The target is the antibiotic biosynthesis monooxygenase from Paenibacillus.

Target sequence: MYIEMLTIVVQEGFAEQVAARFTAPAEVEKAEGFLDLSVMAKRPSKGEQEVIVMIRWSSEAHWKAWEVSEPHLEGHRRERERGKPPFVVSSKSAVYAVHATKGPAGAE

Starting nanobody, numbered sequentially along the chain: QVQLQESGGGLVQPGGSLRLSCAASGSTVSRYAMGWYRQPPGKQREWVATIQPNGRLFYADSVKGRFAISRDNAKNTVYLQMNDLKPEDTAVYYCNAVKGWDSSWGQGTQVTVSS

Here is the predicted structure of the unmutated complex.
């Protein structure tokens, strides 16, 4: 399993806009190996709020295939032309290979 | 799309009050996250206040307790009531409307707080 994490810092009050943006119907959920997408918000601090968009992929190969796909590249081009919304303070991404997982007690 | 026009700026003494208005046309303000931003002289634009479509209110720490954002749906207008004004509140104030990931800006109105 391979995880992509987007860290988006927004002005307080805009976490719902991030959630709406990333849970709207899109091309990524149609991609082979897409498992799910979660949007998580940290408590606001100093008028800002950190929001994590976490995307789970079956494998690194699936994530790489998405990264070079036309739907993904087209999405990036449109965002570049549109520019960032004023409520986005910063954003960054990172990817992680899952090395270990632990289930609930008593699971078999 | 939505067009925005600010008014109500001016010169005021420290401790004074102003009420800014943002009149919208082309769409209804209740469908947008409506906000006020300001650009102090020589600085980057900064967020001031937001009213969400569901009516929730948010303020920057520097203005909490002094400023109040409100919405009048019948007049399709958003207001910023600014009380206890300070010299650091001097800026061009902009109205902004957000729907999804898109936004629209007004032209701005100057607020100057000087003794």
């Amino acid at each position: 399993m391979y995880i992509e994490m987007l860290t988006i810092v927004v002005q307080e009050g805009f976490a719902e806009q991030v959630a709406a943006r990333f849970t709207a119907p899109a091309e990524v959920e149609k991609a082979e190996g897409f498992l799910d997408l979660s949007v998580m918000a940290k408590r606001p601090s100093k008028g800002e709020q950190e929001v994590i968009v976490m995307i789970r992929w079956s494998s690194e190969a699936h994530w790489k295939a998405w990264e070079v796909s036309e739907p993904h590249l087209e999405g990036h081009r449109r965002e570049r032309e549109r520019g960032k919304p004023p409520f986005v303070v910063s954003s960054k991404s990172a990817v992680y290979a899952v090395h270990a997982t632990k289930g609930p007690a008593g699971a078999e | 799309q939505v067009q925005l026009q600010e008014s109500g700026g001016g010169l005021v003494q420290p401790g004074g009050s102003l009420r800014l208005s943002c009149a919208a046309s082309g769409s209804t303000v209740s469908r947008y996250a409506m906000g006020w931003y300001r650009q102090p002289p020589g600085k980057q634009r900064e967020w001031v206040a937001t009213i969400q479509p569901n009516g929730r209110l948010f303020y920057a720490d520097s203005v909490k307790g002094r400023f109040a954002i409100s919405r009048d749906n019948a007049k399709n207008t958003v207001y910023l009531q600014m009380n206890d004004l300070k010299p650091e509140d001097t800026a061009v104030y902009y109205c902004n409307a957000v729907k999804g990931w898109d936004s629209s800006w007004g032209q701005g109105t100057q607020v100057t707080v000087s003794s």

Every structure and binding effect you will meet here is predicted by computer, with nothing measured in the laboratory.

We begin with two mutations in the binder: phenylalanine 58 to tyrosine in CDR2, and serine 103 to tryptophan in CDR3. Together they render it more potent in predicted binding, and this variant becomes the current lead. Tyr58 rests on the target's Glu12 and Gly13, as the phenylalanine did. Where the serine reached only the target's Pro86, Trp103 lies along the stretch from Arg82 to Pro86. A flat ring suits exposed backbone and prolines, so the tryptophan is the likelier contributor, although the pair is tested together.

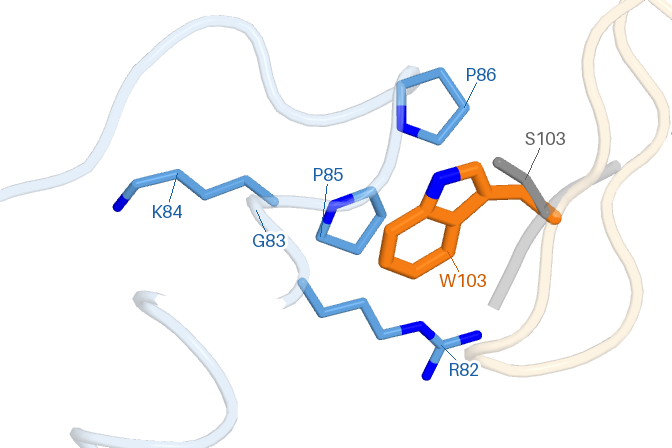
Serine 103 to tryptophan, with the old side chain in gray, the new one in orange and target residues Arg82 to Pro86 in blue. In every panel, a dashed line is a polar contact in that particular model; only those that persist from model to model count as bonds in the text.

Next, in CDR3, asparagine 96 goes to phenylalanine and tryptophan 101 to phenylalanine. Relative to the current lead, they are predicted to disfavor complex formation. Asn96 only grazed the target's Pro86, and Phe96 finds its Phe14, but the binder's Ala33 loses that same residue. Phe101 keeps the target's Val18, Arg21, Pro85 and Phe87, while giving up Gln17 and a backbone hydrogen bond to Arg82. The new contacts apparently fail to repay the losses.

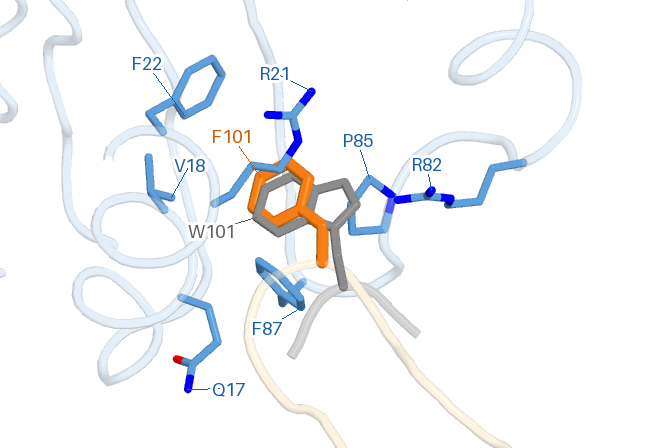
Tryptophan 101 to phenylalanine, among target residues including Gln17, Val18, Arg21, Pro85 and Phe87.

The variant with valine 98 to alanine, also in CDR3, performs on par with the current lead in the model. The shorter side chain keeps the target's Phe87 and lets go of Phe14, while the binder's Gly100 gains a backbone hydrogen bond to the target's Gln17. These may cancel, and the lead keeps its valine.

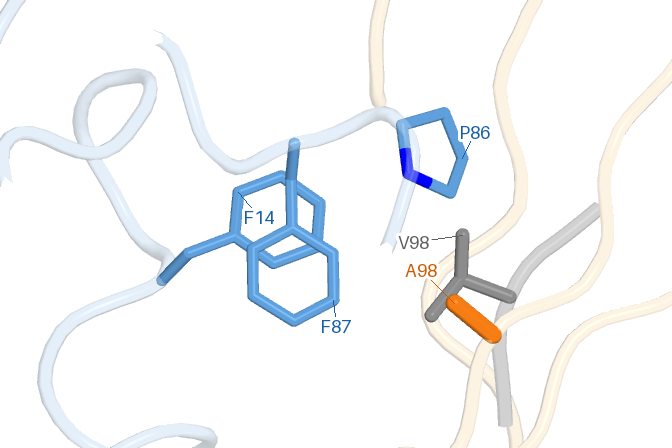
Valine 98 to alanine, beside the target's Phe14, Pro86 and Phe87.

Now take tyrosine 58 to histidine with asparagine 96 to phenylalanine. The predicted verdict is a loss. His58 holds the target's Glu12 but not Gly13, and Phe96 settles on Pro86. The binder's Trp47 and Thr50 gain hydrogen bonds to the target's Gln11, yet its Gln52 loses one to the Gly13 backbone and Trp103 slips off Gly83. A looser fit around the two target glycines may be the cost.

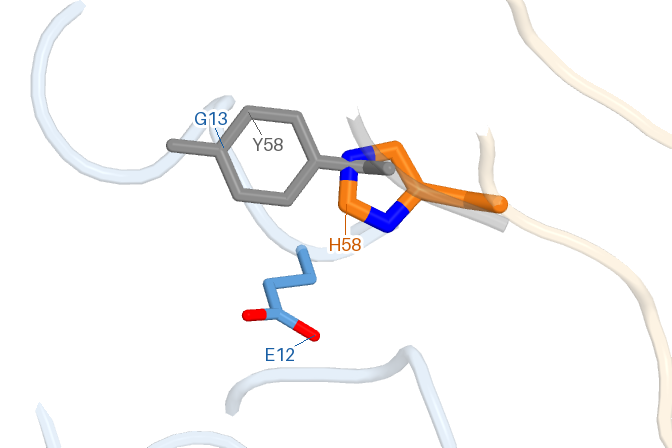
Tyrosine 58 to histidine, next to the target's Glu12 and Gly13.

Carrying glycine 100 to glutamine in CDR3, the binder is unchanged in predicted binding. Both residues merely brush the target's Gln17 and Phe87. The added side chain finds no real partner, and we leave it behind.

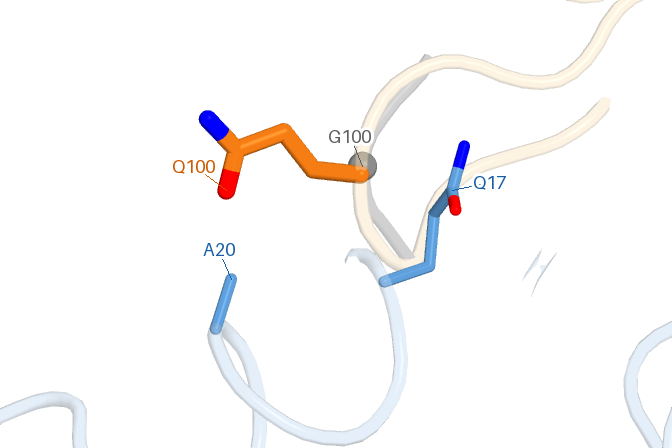
Glycine 100 to glutamine, near the target's Gln17 and Ala20.

For asparagine 96 to lysine, the computed call is strongly unfavorable. The model cannot place this binder reliably, so we have no new contacts to read. Position 96 faces the target's Phe14, Pro86 and Phe87, and burying a charge among those nonpolar rings is plausibly expensive.

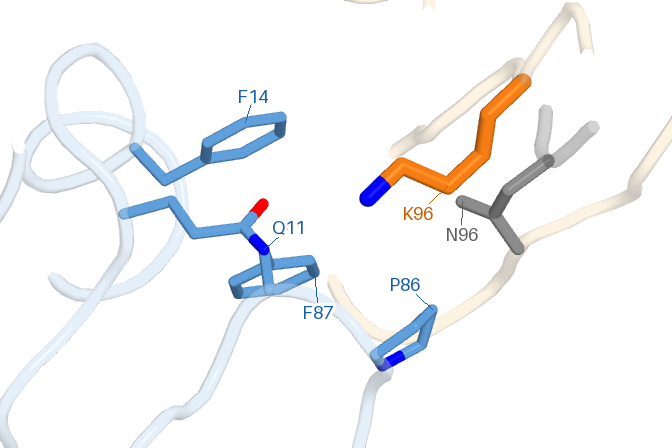
Asparagine 96 to lysine, with the target's Gln11, Phe14, Pro86 and Phe87.

Our next variant combines proline 53 to arginine in CDR2 with aspartate 102 to glycine and tryptophan 103 to serine in CDR3. These render the binder far less potent in the prediction. Position 53 makes no lasting contact either way. Gly102 gives up the salt bridge to the target's Arg82, Ser103 retreats to Pro86 alone, and the binder shifts on the target. Losing both holds on this region could explain it, though we cannot divide the blame.

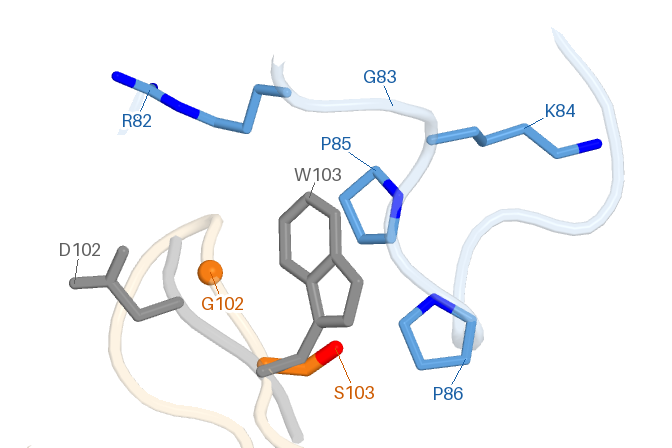
Tryptophan 103 to serine and aspartate 102 to glycine, along the target's Arg82 to Pro86.

Now we combine asparagine 96 to phenylalanine, valine 98 to alanine and tryptophan 101 to phenylalanine. Relative to the current lead, the trio seems to favor complex formation in the model, and all three are carried forward. Phe96 now meets the target's Phe14, Pro86 and Phe87 together. Phe101 reaches Phe22 on the target helix while retaining Gln17, Val18, Arg21, Pro85 and Phe87. The binder's Ala33 trades the target's Phe14 for Gln17, and the salt bridge from Asp102 disappears.

Notice that the two phenylalanines lost ground without the alanine, and the alanine alone was neutral. Ala98 hardly touches the target, so I infer that removing the valine's bulk lets the rings settle.

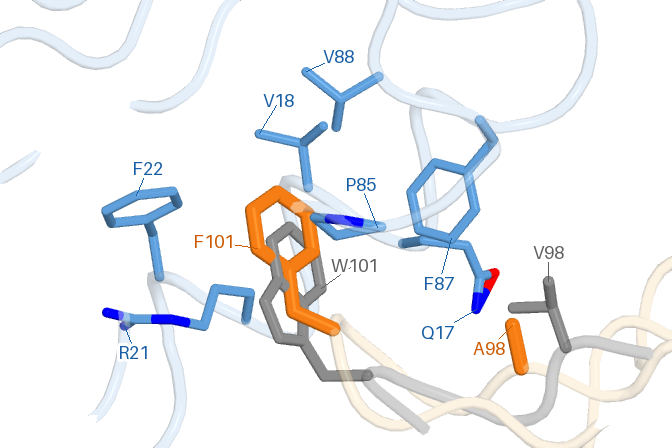
Tryptophan 101 to phenylalanine and valine 98 to alanine, with target residues including Val18, Arg21, Phe22 and Phe87.

The variant with alanine 98 to threonine and glycine 100 to leucine is predicted to perform worse than the current lead. Thr98 presses on the target's Phe14, Gln17 and Phe87, Leu100 sits on Ala20, and the binder's Asp102 regains its salt bridge. Those added contacts do not explain the decline, though a branched side chain at 98 may bring back the crowding.

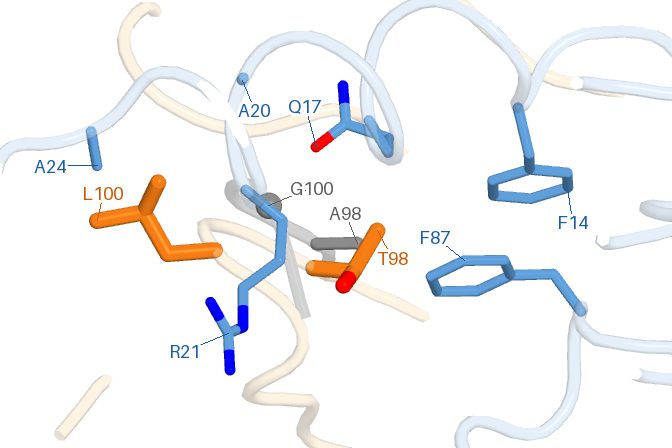
Glycine 100 to leucine and alanine 98 to threonine, near the target's Phe14, Gln17, Ala20 and Phe87.

Consider glycine 100 to glutamate with phenylalanine 101 to arginine. The computed verdict is a loss. Glu100 touches the target's Ala20. Arg101 makes a backbone hydrogen bond to the target's Arg82, but brings two positive charges close together and abandons the ring's contacts around Val18, Phe22 and Phe87. Both repulsion and lost nonpolar burial probably count against it.

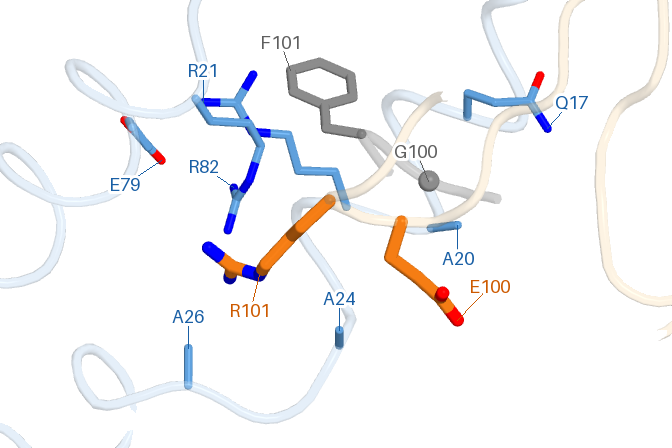
Phenylalanine 101 to arginine and glycine 100 to glutamate, with target residues including Ala20, Arg21 and Arg82.

Carrying threonine 50 to leucine in CDR2, the binder is improved in predicted binding, and this becomes the current lead. The threonine lay against the target's Phe14, and the leucine covers Gly13 as well. This mutation stands alone, so we can credit it. A longer, nonpolar side chain presumably fits better where the target's loop enters the helix.

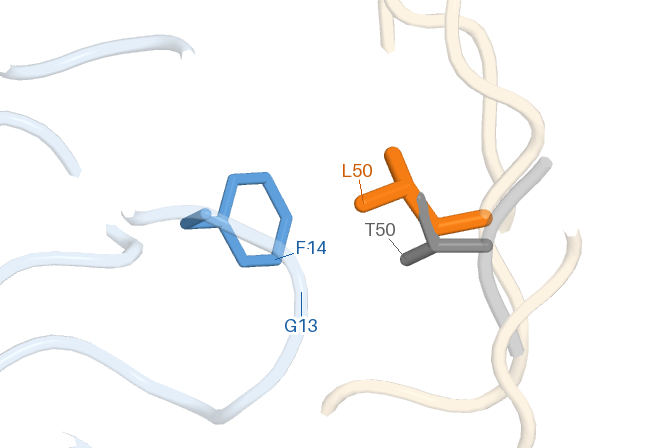
Threonine 50 to leucine, against the target's Gly13 and Phe14.

For tyrosine 58 to threonine with phenylalanine 101 to glutamine, the predicted call is strongly unfavorable. Position 58 swaps the target's Gly13 for Glu12, and Gln101 keeps only Arg21. The binder's Trp47 also loses the target's Phe14, and its Gln52 loses Glu16 and a hydrogen bond to Gln17. Replacing both rings with smaller polar groups appears to loosen the interface broadly.

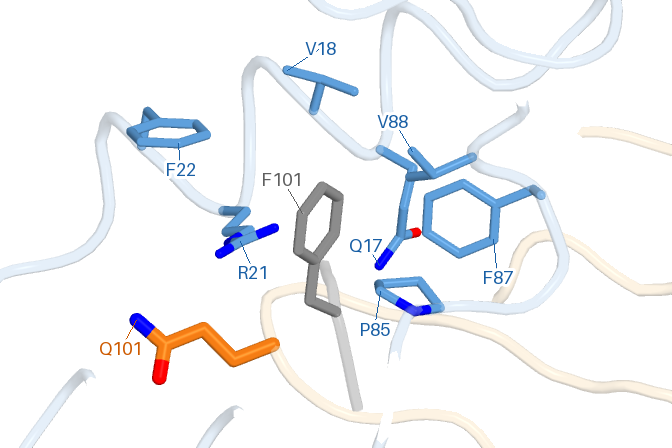
Phenylalanine 101 to glutamine, among target residues including Val18, Arg21, Phe22 and Phe87.

Then come alanine 33 to leucine in CDR1, with tryptophan 103 to alanine and serine 104 to leucine in CDR3. They render the binder far less potent in the model, which finds no trustworthy arrangement for the complex. Beforehand, Ala33 grazed the target's Gln17, Ser104 had no steady partner, and Trp103 covered Arg82 to Pro86. Losing that ring is a natural suspect, but either leucine could contribute.

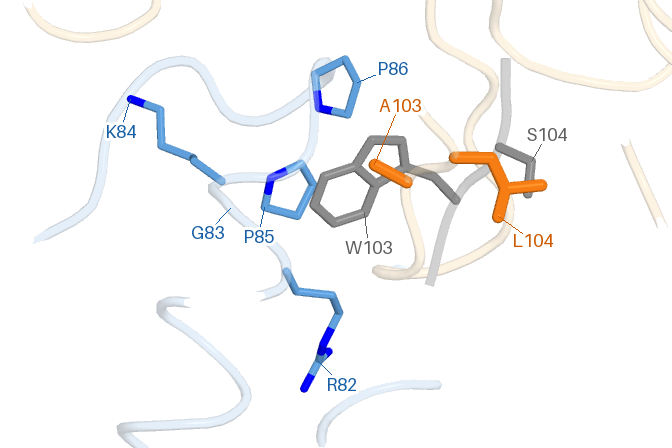
Tryptophan 103 to alanine and serine 104 to leucine, with the target's Arg82 to Pro86.

Back in CDR2, leucine 50 to isoleucine with asparagine 54 to serine seems to leave predicted complex formation unaffected. Ile50 keeps the target's Phe14 without Gly13, and Ser54 preserves the asparagine's hydrogen bond to Glu16. The binder's Phe101 loses the target's Gln17. These conservative swaps appear tolerated, and the lead stays as it is.

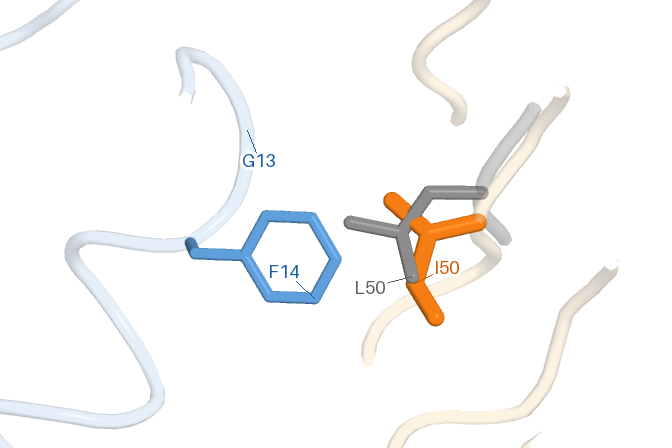
Leucine 50 to isoleucine, beside the target's Gly13 and Phe14.

The variant with glycine 100 to leucine and tryptophan 103 to arginine is predicted to perform far worse than the current lead. No dependable binding geometry emerges. In the lead, the Gly100 backbone bonds to the target's Gln17 and the Trp103 backbone to Arg82. An arginine at 103 would put positive charge near the target's Arg82 and Lys84, but we cannot separate that from the leucine's effect.

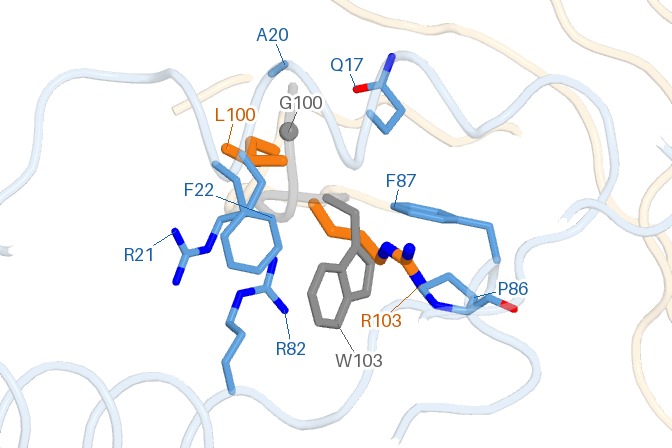
Tryptophan 103 to arginine and glycine 100 to leucine, laid onto the earlier design's pose near target residues including Gln17, Arg82 and Pro86.

What about glycine 100 to leucine by itself? The predicted verdict is a large loss. The leucine lies on the target's Ala20 and Arg21, but the backbone hydrogen bond to Gln17 goes, and the binder's Phe101 no longer reaches the target's Phe22. Glutamine was tolerated here before the surrounding CDR3 mutations, so my inference is narrow: in this version of the loop, glycine helps seat the neighboring ring.

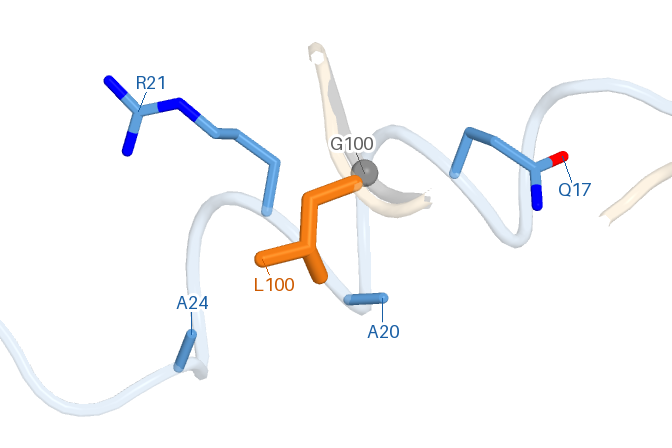
Glycine 100 to leucine, along the target's Gln17, Ala20, Arg21 and Ala24.

Carrying alanine 98 to valine and tryptophan 103 to glycine, the binder is impaired in predicted binding. Val98 leans on the target's Gln17 and Phe87, and Phe101 picks up Val88, but Gly103 lets go of the whole stretch from Arg82 to Pro86. That lost coverage is a likely cause, and the valine may crowd the rings again.

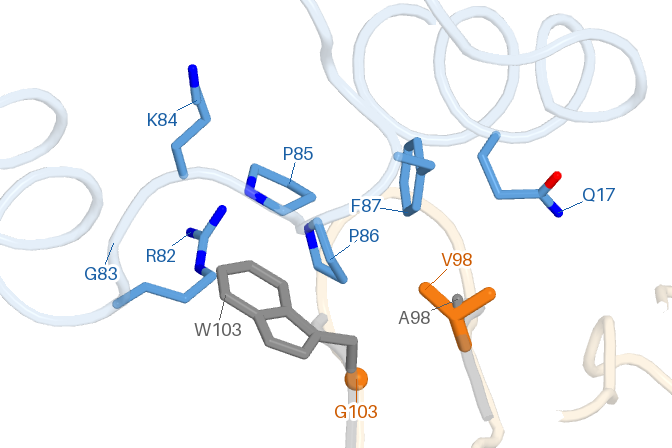
Tryptophan 103 to glycine and alanine 98 to valine, with the target's Gln17, Arg82 to Pro86, and Phe87.

For glycine 100 to leucine with tryptophan 103 to phenylalanine, the computed call is strongly unfavorable. Here Leu100 keeps the backbone bond to the target's Gln17, so that bond is evidently not enough, and Phe101 again loses Phe22. Phe103 sits on the target's Pro86 and Phe87, both of which the binder's Phe96 now loses. The rings may compete, but the leucine alone already costs heavily, so we learn little about phenylalanine at 103.

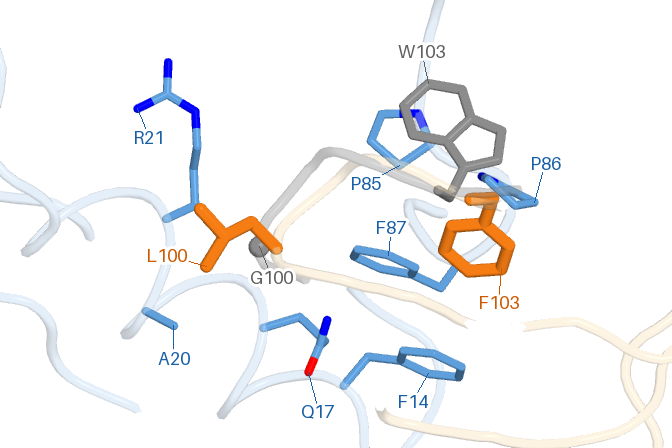
Tryptophan 103 to phenylalanine and glycine 100 to leucine, with target residues including Gln17, Ala20, Pro86 and Phe87.

Now we change glutamine 52 to asparagine in CDR2 and serine 104 to tyrosine in CDR3. The pair renders the binder more potent in predicted binding, and both are kept. Asn52 retains the hydrogen bond to the target's Gly13 backbone while dropping Glu16 and Gln17. Tyr104, like the serine, has no steady contact, and Phe101 loses the target's Gln17. The contacts do not account for this gain, and neither mutation can claim it alone.

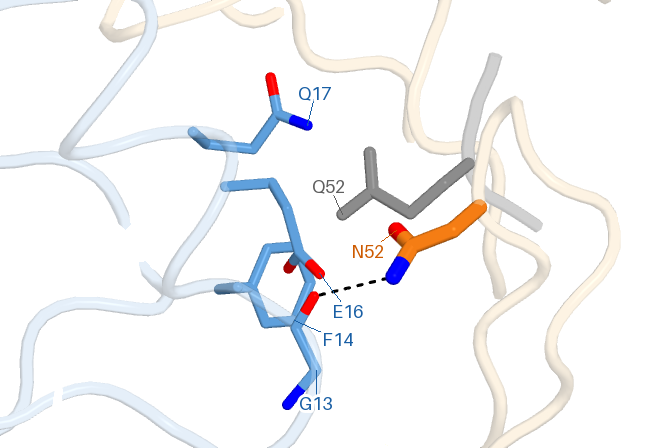
Glutamine 52 to asparagine, near the target's Gly13, Phe14, Glu16 and Gln17.

That variant is our best overall, predicted to bind far better than the starting nanobody, with a confidently modelled interface. It carries Leu50, Asn52, Tyr58, Phe96, Ala98, Phe101, Trp103 and Tyr104.

Final sequence: QVQLQESGGGLVQPGGSLRLSCAASGSTVSRYAMGWYRQPPGKQREWVALINPNGRLYYADSVKGRFAISRDNAKNTVYLQMNDLKPEDTAVYYCFAAKGFDWYWGQGTQVTVSS

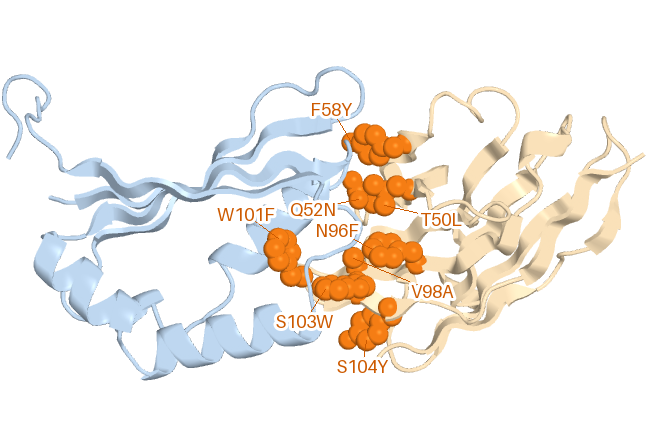
The whole final complex, with the target in pale blue, the binder in pale orange and side chains that differ from the start as orange spheres.

So what does this target want? The predictions favor aromatic rings from CDR3: Phe96 against the target's Phe14, Pro86 and Phe87, Phe101 between its helix and Pro85 and Phe87, and Trp103 along Arg82 to Pro86. They favor small residues between those rings, alanine at 98 and glycine at 100, with 96, 98 and 101 chosen as a set.

Around the target's Glu12 to Phe14, they favor leucine or isoleucine at binder position 50, a hydrogen-bonding amide at 52 and tyrosine at 58. The framework's Trp47 supports this region, while Tyr37 and Trp105 rest on the target's Pro86.

The predictions argue against lysine at 96 and leucine at 100, and every variant that removes the ring at 101 or the tryptophan at 103 fares worse, though always alongside other mutations. The salt bridge to the target's Arg82 appears dispensable. What the model chiefly rewards is close nonpolar packing, with room for each ring to sit.